# Shaping a nanobody against kinesin light chain

The target is a kinesin light chain from the leotiomyceta fungi, possibly just one domain of the protein.

Target sequence: MANLASTYWNQGRWKEAESLEVQVMETMKTVLGPDHPDTLTSMANLASTYRNQGRWKEAESLEVQVMETIKTVLGPDHPDTLTSMANLAFTWNSQGRDDKAFELMEQTGV

The binder is a 113-residue nanobody (VHH), numbered sequentially rather than by an antibody scheme.

Starting design: DVQLVESGGGLVQPGGSLRLSCAASESSYPPYPDAWYRQGPGEQRELVAVIQLFDSTKYADSVKGRFTISRDNAKNMVYLLMSNLRPEDTAVYYCNREGLDPWGQGTQVTVSS

Modelled complex:
């Protein structure tokens, strides 16, 4: 299922990728729990698909959850925490919220 | 503004290897490229590899097992190690953030005997 979703994503078939990614994410939340790295990865994948459809609010909702969870579990300086913050900042920039995106990235010490 | 600079391309024989690098310019913009694309002669740009959270990777079927994407977030760099190159890998290679950033000039990879 995840491999097929990746194929659809690579082909720009966003609606087909989204359908599979929702199922993968829900399964991983149930089987592995909401804090598991595979669950968080599945949420980031779905957020990416939402970004590519221009569905910025849906992407933002997932990206906030991912970032807050990773920051709590791994700490604010972990490379994956920084990646999650950059994903959210990108979504905010795409919504025209450049000041919020900049403020978030300043927290990374860059 | 994000500016992405690809490098490391060149002429190589079939079976050879190359390592591509992508540098994002410093700025207030989120700078983490996460993907490589390529565009062959007369073809559309296609995704080659992407690296996501927890270094989770995805690859086009045509390159799986031969190419490896990696990154160094501290240096804001992404890399593509290409092994066992074939003539069909000939293309201009671009790094990007899911195809949503302005495209750089790319780096030419040419595989011919």
């Amino acid at each position: 299922m995840a491999n097929l979703a990746s194929t659809y994503w690579n082909q720009g078939r966003w609606k087909e990728a989204e359908s599979l990614e929702v199922q993968v994410m829900e399964t991983m939340k149930t089987v592995l729990g909401p804090d598991h790295p595979d669950t968080l990865t599945s949420m980031a994948n779905l957020a990416s698909t939402y970004r590519n459809q221009g569905r910025w609010k849906e992407a933002e909702s997932l990206e906030v959850q991912v970032m807050e969870t990773i920051k709590t579990v791994l700490g604010p300086d972990h490379p994956d925490t920084l990646t999650s913050m950059a994903n959210l900042a990108f979504t905010w920039n795409s919504q025209g919220r450049d000041d919020k995106a900049f403020e978030l990235m300043e927290q990374t010490g860059v | 503004d994000v500016q992405l600079v690809e490098s490391g391309g060149g002429l190589v024989q079939p079976g050879g290897s190359l390592r591509l690098s992508c540098a994002a310019s410093e700025s207030s913009y989120p700078p983490y490229p996460d993907a490589w694309y390529r565009q062959g002669p007369g073809e559309q740009r296609e995704l080659v590899a992407v690296i996501q959270l927890f270094d989770s990777t995805k690859y086009a079927d045509s390159v799986k097992g031969r190419f490896t994407i990696s990154r160094d977030n501290a240096k804001n760099m992404v890399y593509l190690l290409m092994s066992n190159l074939r003539p069909e890998d000939t293309a201009v290679y671009y790094c990007n953030r899911e195809g949503l950033d302005p495209w750089g000039q790319g780096t030419q990879v040419t595989v011919s005997s």

The site is largely helical, running from target S6, W9 and N10 through N45, R51 and I70 to F90 and the end of the chain. Every structure and binding outcome here comes from computer prediction, not measurement. Each round is compared with the reference, the best design so far.

## CDR2 and the target's early helices

Q: Does Q52->R reduce the binder's predicted affinity for the target?

A: No, it leaves it about as is. In CDR2, Q52 hydrogen-bonds to target N45, whereas arginine rests against target W9. One contact seems to offset the other, and the starting design remains the reference.

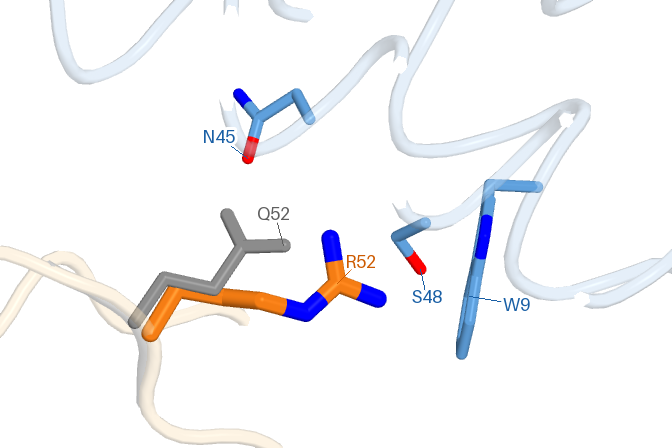
Q52->R near target W9, N45 and S48, with the old side chain gray, the new one orange and target residues blue. In every panel, a dashed line is a polar contact in that particular model; only those that persist from model to model count as bonds in the text.

Q: Is Q52->R + K58->F predicted to be affinity-enhancing, affinity-reducing or neutral?

A: Affinity-enhancing. R52 now both hydrogen-bonds to target N45 and lies against it. Also in CDR2, K58 touches target S6, while the broad ring of F58 covers S6 and N10. Since Q52->R alone is neutral, phenylalanine probably matters, by itself or together with arginine. The pair becomes the reference.

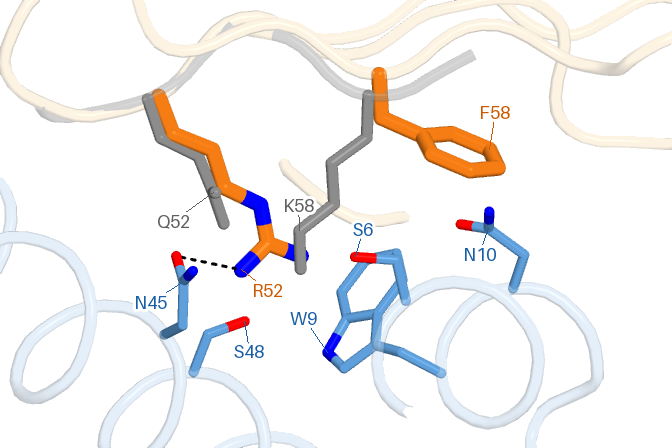
Q52->R + K58->F with target S6, W9, N10, N45 and S48.

Q: Would R52->T disrupt modelled binding?

A: Yes, severely. R52 bonds to target N45, but with threonine the binder finds no reliable placement. A short, branched side chain may be unable to span the gap. R52 stays.

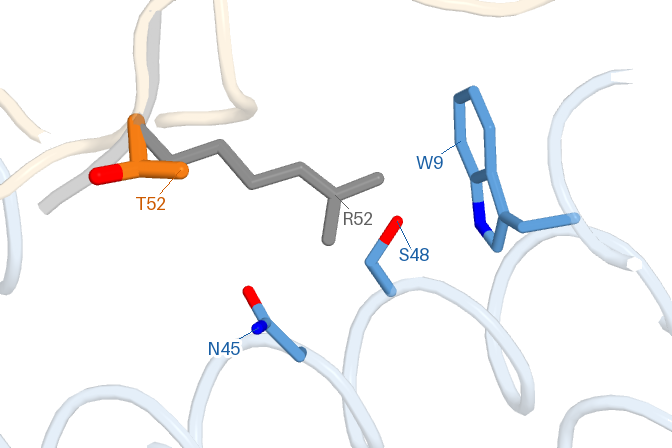
R52->T laid onto the reference pose, near target W9, N45 and S48.

Q: Does R52->Y reduce predicted affinity?

A: Yes, sharply, so it is rejected. The model cannot settle on a bound arrangement to replace the one anchored at target N45. Tyrosine has length and a hydroxyl, but its rigid ring perhaps cannot follow arginine's path.

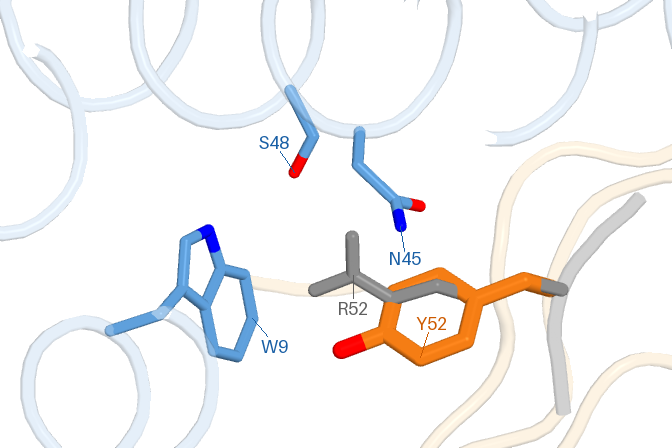
R52->Y laid onto the reference pose, beside target W9, N45 and S48.

## CDR1 and its neighboring loops

Q: How should Y32->W be classed for predicted affinity: enhancing, reducing or neutral?

A: Neutral, and Y32 stays. This CDR1 tyrosine lies on target A86 and M105, and the larger tryptophan also reaches L82, T83 and V110. Binder R97 gains a hydrogen bond to target N87 but nears the like-charged R51, while binder L47 leaves target W9. These shifts may cancel.

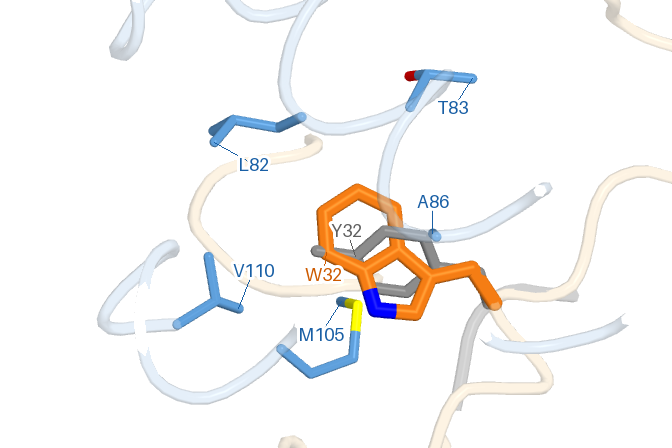
Y32->W among target L82, T83, A86, M105 and V110.

Q: Would P30->I + R52->L disrupt binding in the model?

A: Yes, badly, and no dependable complex emerges. In the reference, P30 of CDR1 has no lasting contact, while R52 gives target N45 a hydrogen bond that leucine cannot supply. The other substitutions for R52 make leucine the likelier cause, though the effects are not separated. Neither is kept.

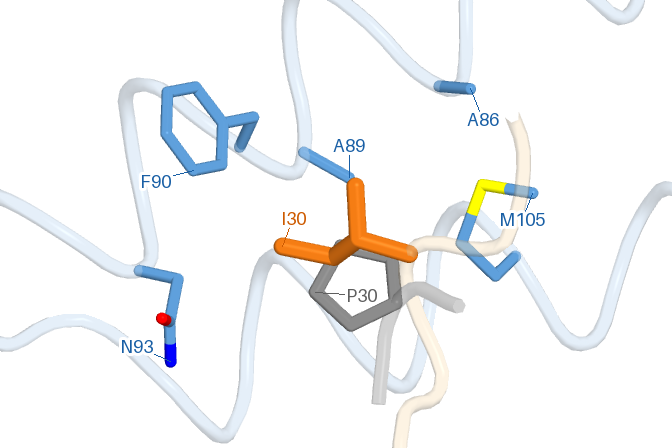
P30->I near target A86, A89, F90, N93 and M105.

Q: Does Y29->H lower the computed affinity?

A: No, it is essentially unchanged. In CDR1, Y29 hydrogen-bonds to the backbone of target A101 and F102 and rests on F102 and M105. Histidine keeps the packing without the bonds, suggesting that they contribute little. The reference stands.

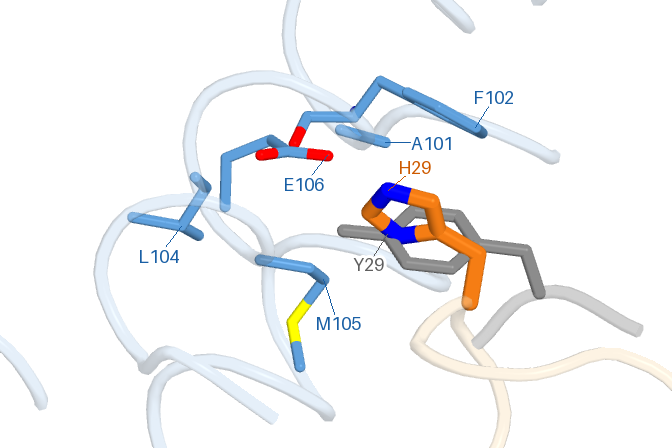
Y29->H beside target A101, F102 and M105.

Q: Is the predicted effect of L100->S enhancing, reducing or neutral?

A: Affinity-enhancing, and it becomes the reference. Both leucine and serine at this CDR3 position touch target F90. Binder R97 gains a hydrogen bond and packing with target N87, though it nears R51, and binder R52 stops packing on N45. A smaller residue may let CDR3 settle, but R97 shifts similarly with the neutral Y32->W, so the contacts do not fully explain the gain.

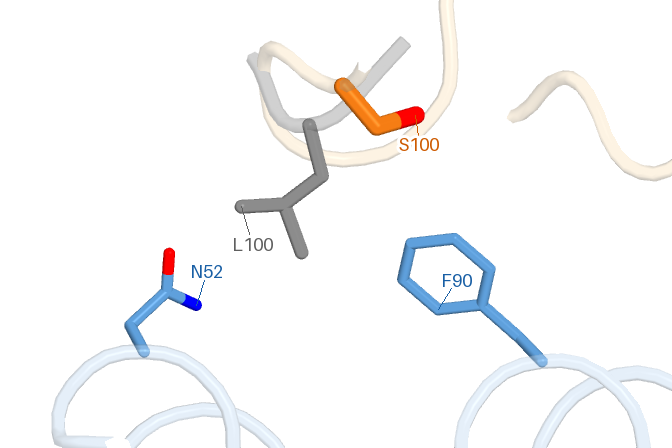
L100->S with target N52 and F90.

Q: Would Y29->L disrupt predicted binding?

A: No, it looks undisturbed. Y29 rests on target F102, whereas leucine meets N93 and D98. Binder P30 and P31 settle against target F90, while binder N73 and R97 lose some packing. CDR1 apparently has another, equally acceptable seat. Y29 is retained.

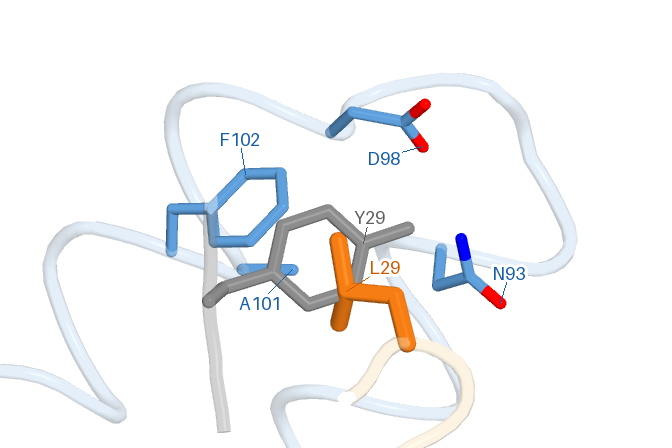
Y29->L near target N93, D98, A101 and F102, with the old binder laid onto the new pose.

Q: Does Y29->F reduce the expected affinity?

A: No, it stays about level, and the reference is unchanged. Phenylalanine keeps the contact with target F102 and adds N93 and A101. Tyrosine's hydroxyl seems dispensable, and extra packing here brings no clear benefit.

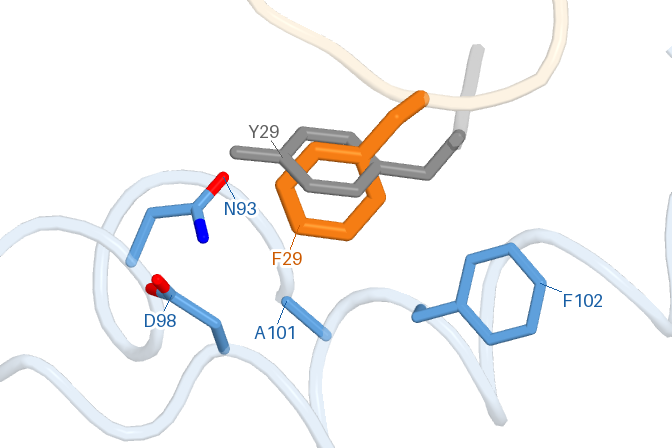
Y29->F against target N93, A101 and F102.

Q: Which class fits S28->R + Y29->Q in the prediction: enhancing, reducing or neutral?

A: Affinity-enhancing. In CDR1, S28 only grazes target F102, and R28 brushes M105, E106, T108 and V110. Q29 gives up tyrosine's contact with F102 and finds no stable partner. Attraction between arginine and this acidic end of the target is plausible, but such faint contacts explain little, and neither substitution can take the credit alone. Both enter the reference.

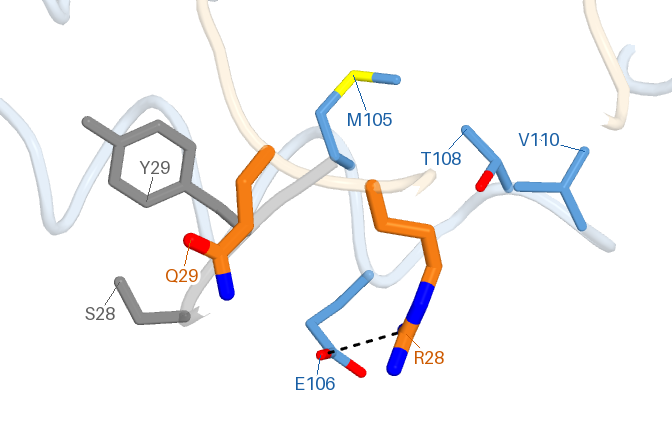
S28->R + Y29->Q near target M105, E106, T108 and V110, with the old binder laid onto the new pose.

## CDR3 and the middle of the site

Q: Would E98->V disrupt the computed binding?

A: Yes, greatly. Binder E98 forms a salt bridge with target R51, hydrogen-bonds to S48 and N52, and packs against W9 and F90. Valine touches only W9 and W14. With neither charge nor a polar tip, it probably leaves that polar patch unsatisfied. E98 stays.

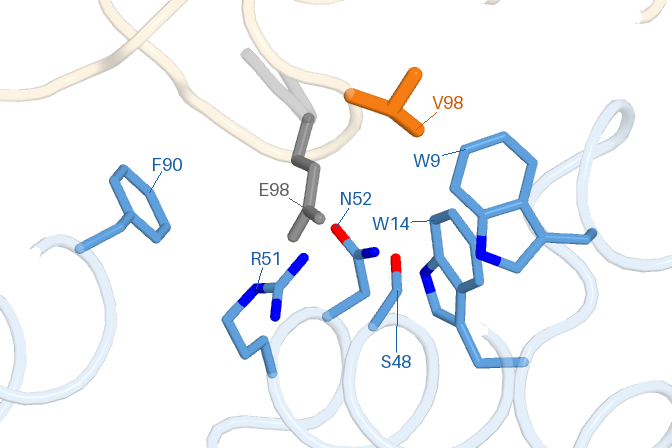
E98->V among target W9, W14, S48, R51, N52 and F90.

## CDR1 and CDR2, on either side of the site

Q: Does P30->R reduce predicted affinity?

A: No, it raises it. Here P30 lies on target A89 and N93, while arginine reaches V110, packing against it and hydrogen-bonding to its backbone. Binder R28 also gains a salt bridge to target D99 and contact with F102, and binder Q29 bonds to target D98. The gain probably reflects the whole loop reseating. This is the new reference.

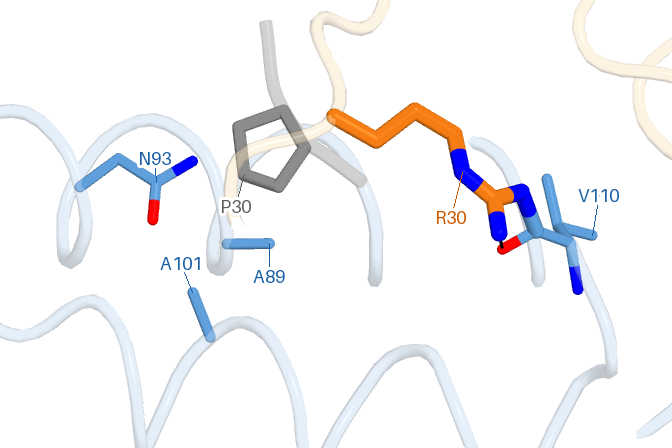
P30->R with target A89, N93, A101 and V110.

Q: Is R52->N expected to enhance affinity, reduce it or be neutral?

A: It is strongly affinity-reducing. R52 holds target N45, but the asparagine variant has no trustworthy docked position. Asparagine can hydrogen-bond yet is shorter than glutamine or arginine, which suggests that reach matters as well as polarity. R52 remains.

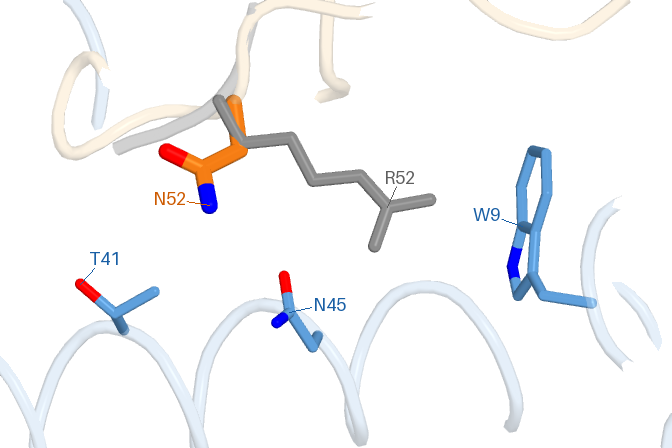
R52->N laid onto the reference pose, near target W9, T41 and N45.

Q: Would R30->E disrupt modelled binding?

A: Yes, by a wide margin. Glutamate loses arginine's hold on target V110 and gains no steady partner. The links from binder R28 to target D99 and from binder Q29 to target D98 also vanish. A negative charge is probably unwelcome near this acidic stretch, and R30 is kept.

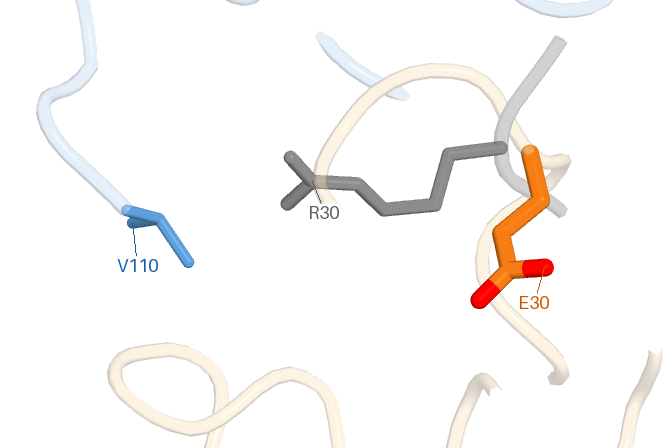
R30->E near target V110.

Q: Does R52->Y reduce predicted affinity in the current reference?

A: Yes, drastically. Once more, giving up arginine's bond to target N45 for a tyrosine leaves no credible pose. The changes made since in CDR1 and CDR3 evidently do not compensate, and the reference holds.

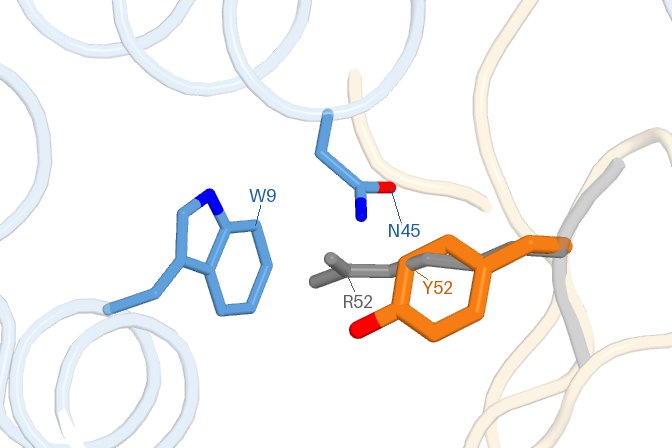
R52->Y laid onto the reference pose, beside target W9 and N45.

Q: Does the prediction class Q29->N + L53->M as enhancing, reducing or neutral?

A: Affinity-reducing. The shorter N29 still touches target D98 but loses glutamine's hydrogen bond. In CDR2, L53 nestles among target L40, A44, I70, D80, T83 and S84. Methionine reaches V66 but leaves L40, D80 and S84, perhaps fitting less snugly than branched leucine. Either change could be responsible, and both are dropped.

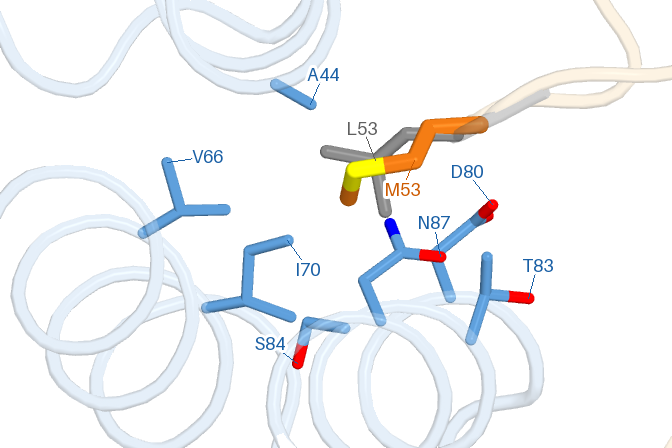
L53->M among target A44, V66, I70, D80, T83 and S84.

Q: Would R28->Y disrupt predicted binding?

A: Yes, it weakens it. R28 pairs with target D99 and lies on F102, while uncharged tyrosine makes no persistent contact. Binder Q29 moves from target D98 to F102, and binder R30 stops packing on V110. The salt bridge may help hold the loop in place, and R28 stays.

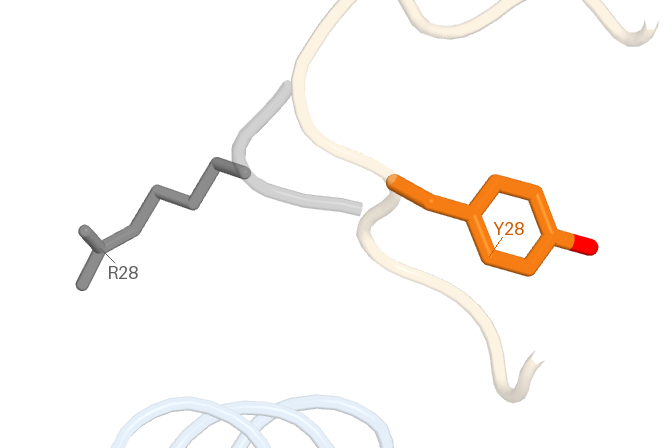
R28->Y with the old binder laid onto the new pose and no target residue close enough to be drawn.

## The whole interface

The best design is the reference established by P30->R, carrying S28->R + Y29->Q + P30->R + Q52->R + K58->F + L100->S. It is predicted to bind far better than the start, with a confidently modelled interface.

Final design: DVQLVESGGGLVQPGGSLRLSCAASESRQRPYPDAWYRQGPGEQRELVAVIRLFDSTFYADSVKGRFTISRDNAKNMVYLLMSNLRPEDTAVYYCNREGSDPWGQGTQVTVSS

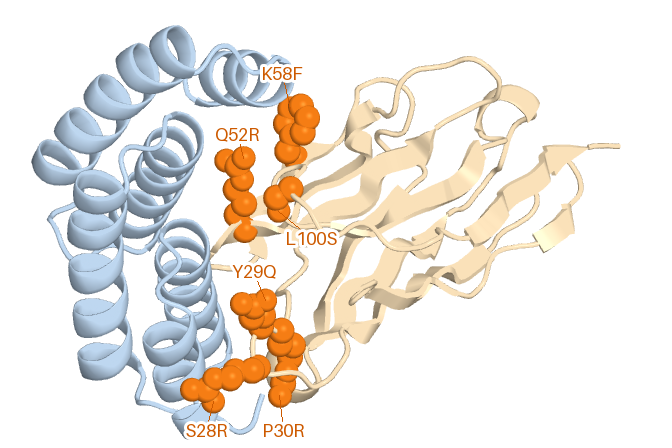
The final complex, with the target pale blue, the binder pale orange and side chains that differ from the start as orange spheres.

Q: What do the predictions favor in a binder for this target?

A: In the middle of the site, they favor a long, flexible, polar side chain at binder position 52 to reach target N45, best as arginine alongside F58. They also favor glutamate at binder position 98, facing target R51, S48 and N52, and serine over leucine at 100. Binder L53 and F54 cover the largely hydrophobic patch around target L40 and I70, and binder R97 meets target N87, though none of these is varied alone.

At the target's acidic end, the predictions favor arginines at binder positions 28 and 30, with Q29 bonding to target D98 between them. R30's partner, V110, ends the sequence shown, so that contact could differ in a longer protein.

They disfavor short or aromatic residues at binder position 52, valine at 98, an acid at 30 and tyrosine at 28. Extra hydrophobic contact at 29 or 32 brings no predicted gain.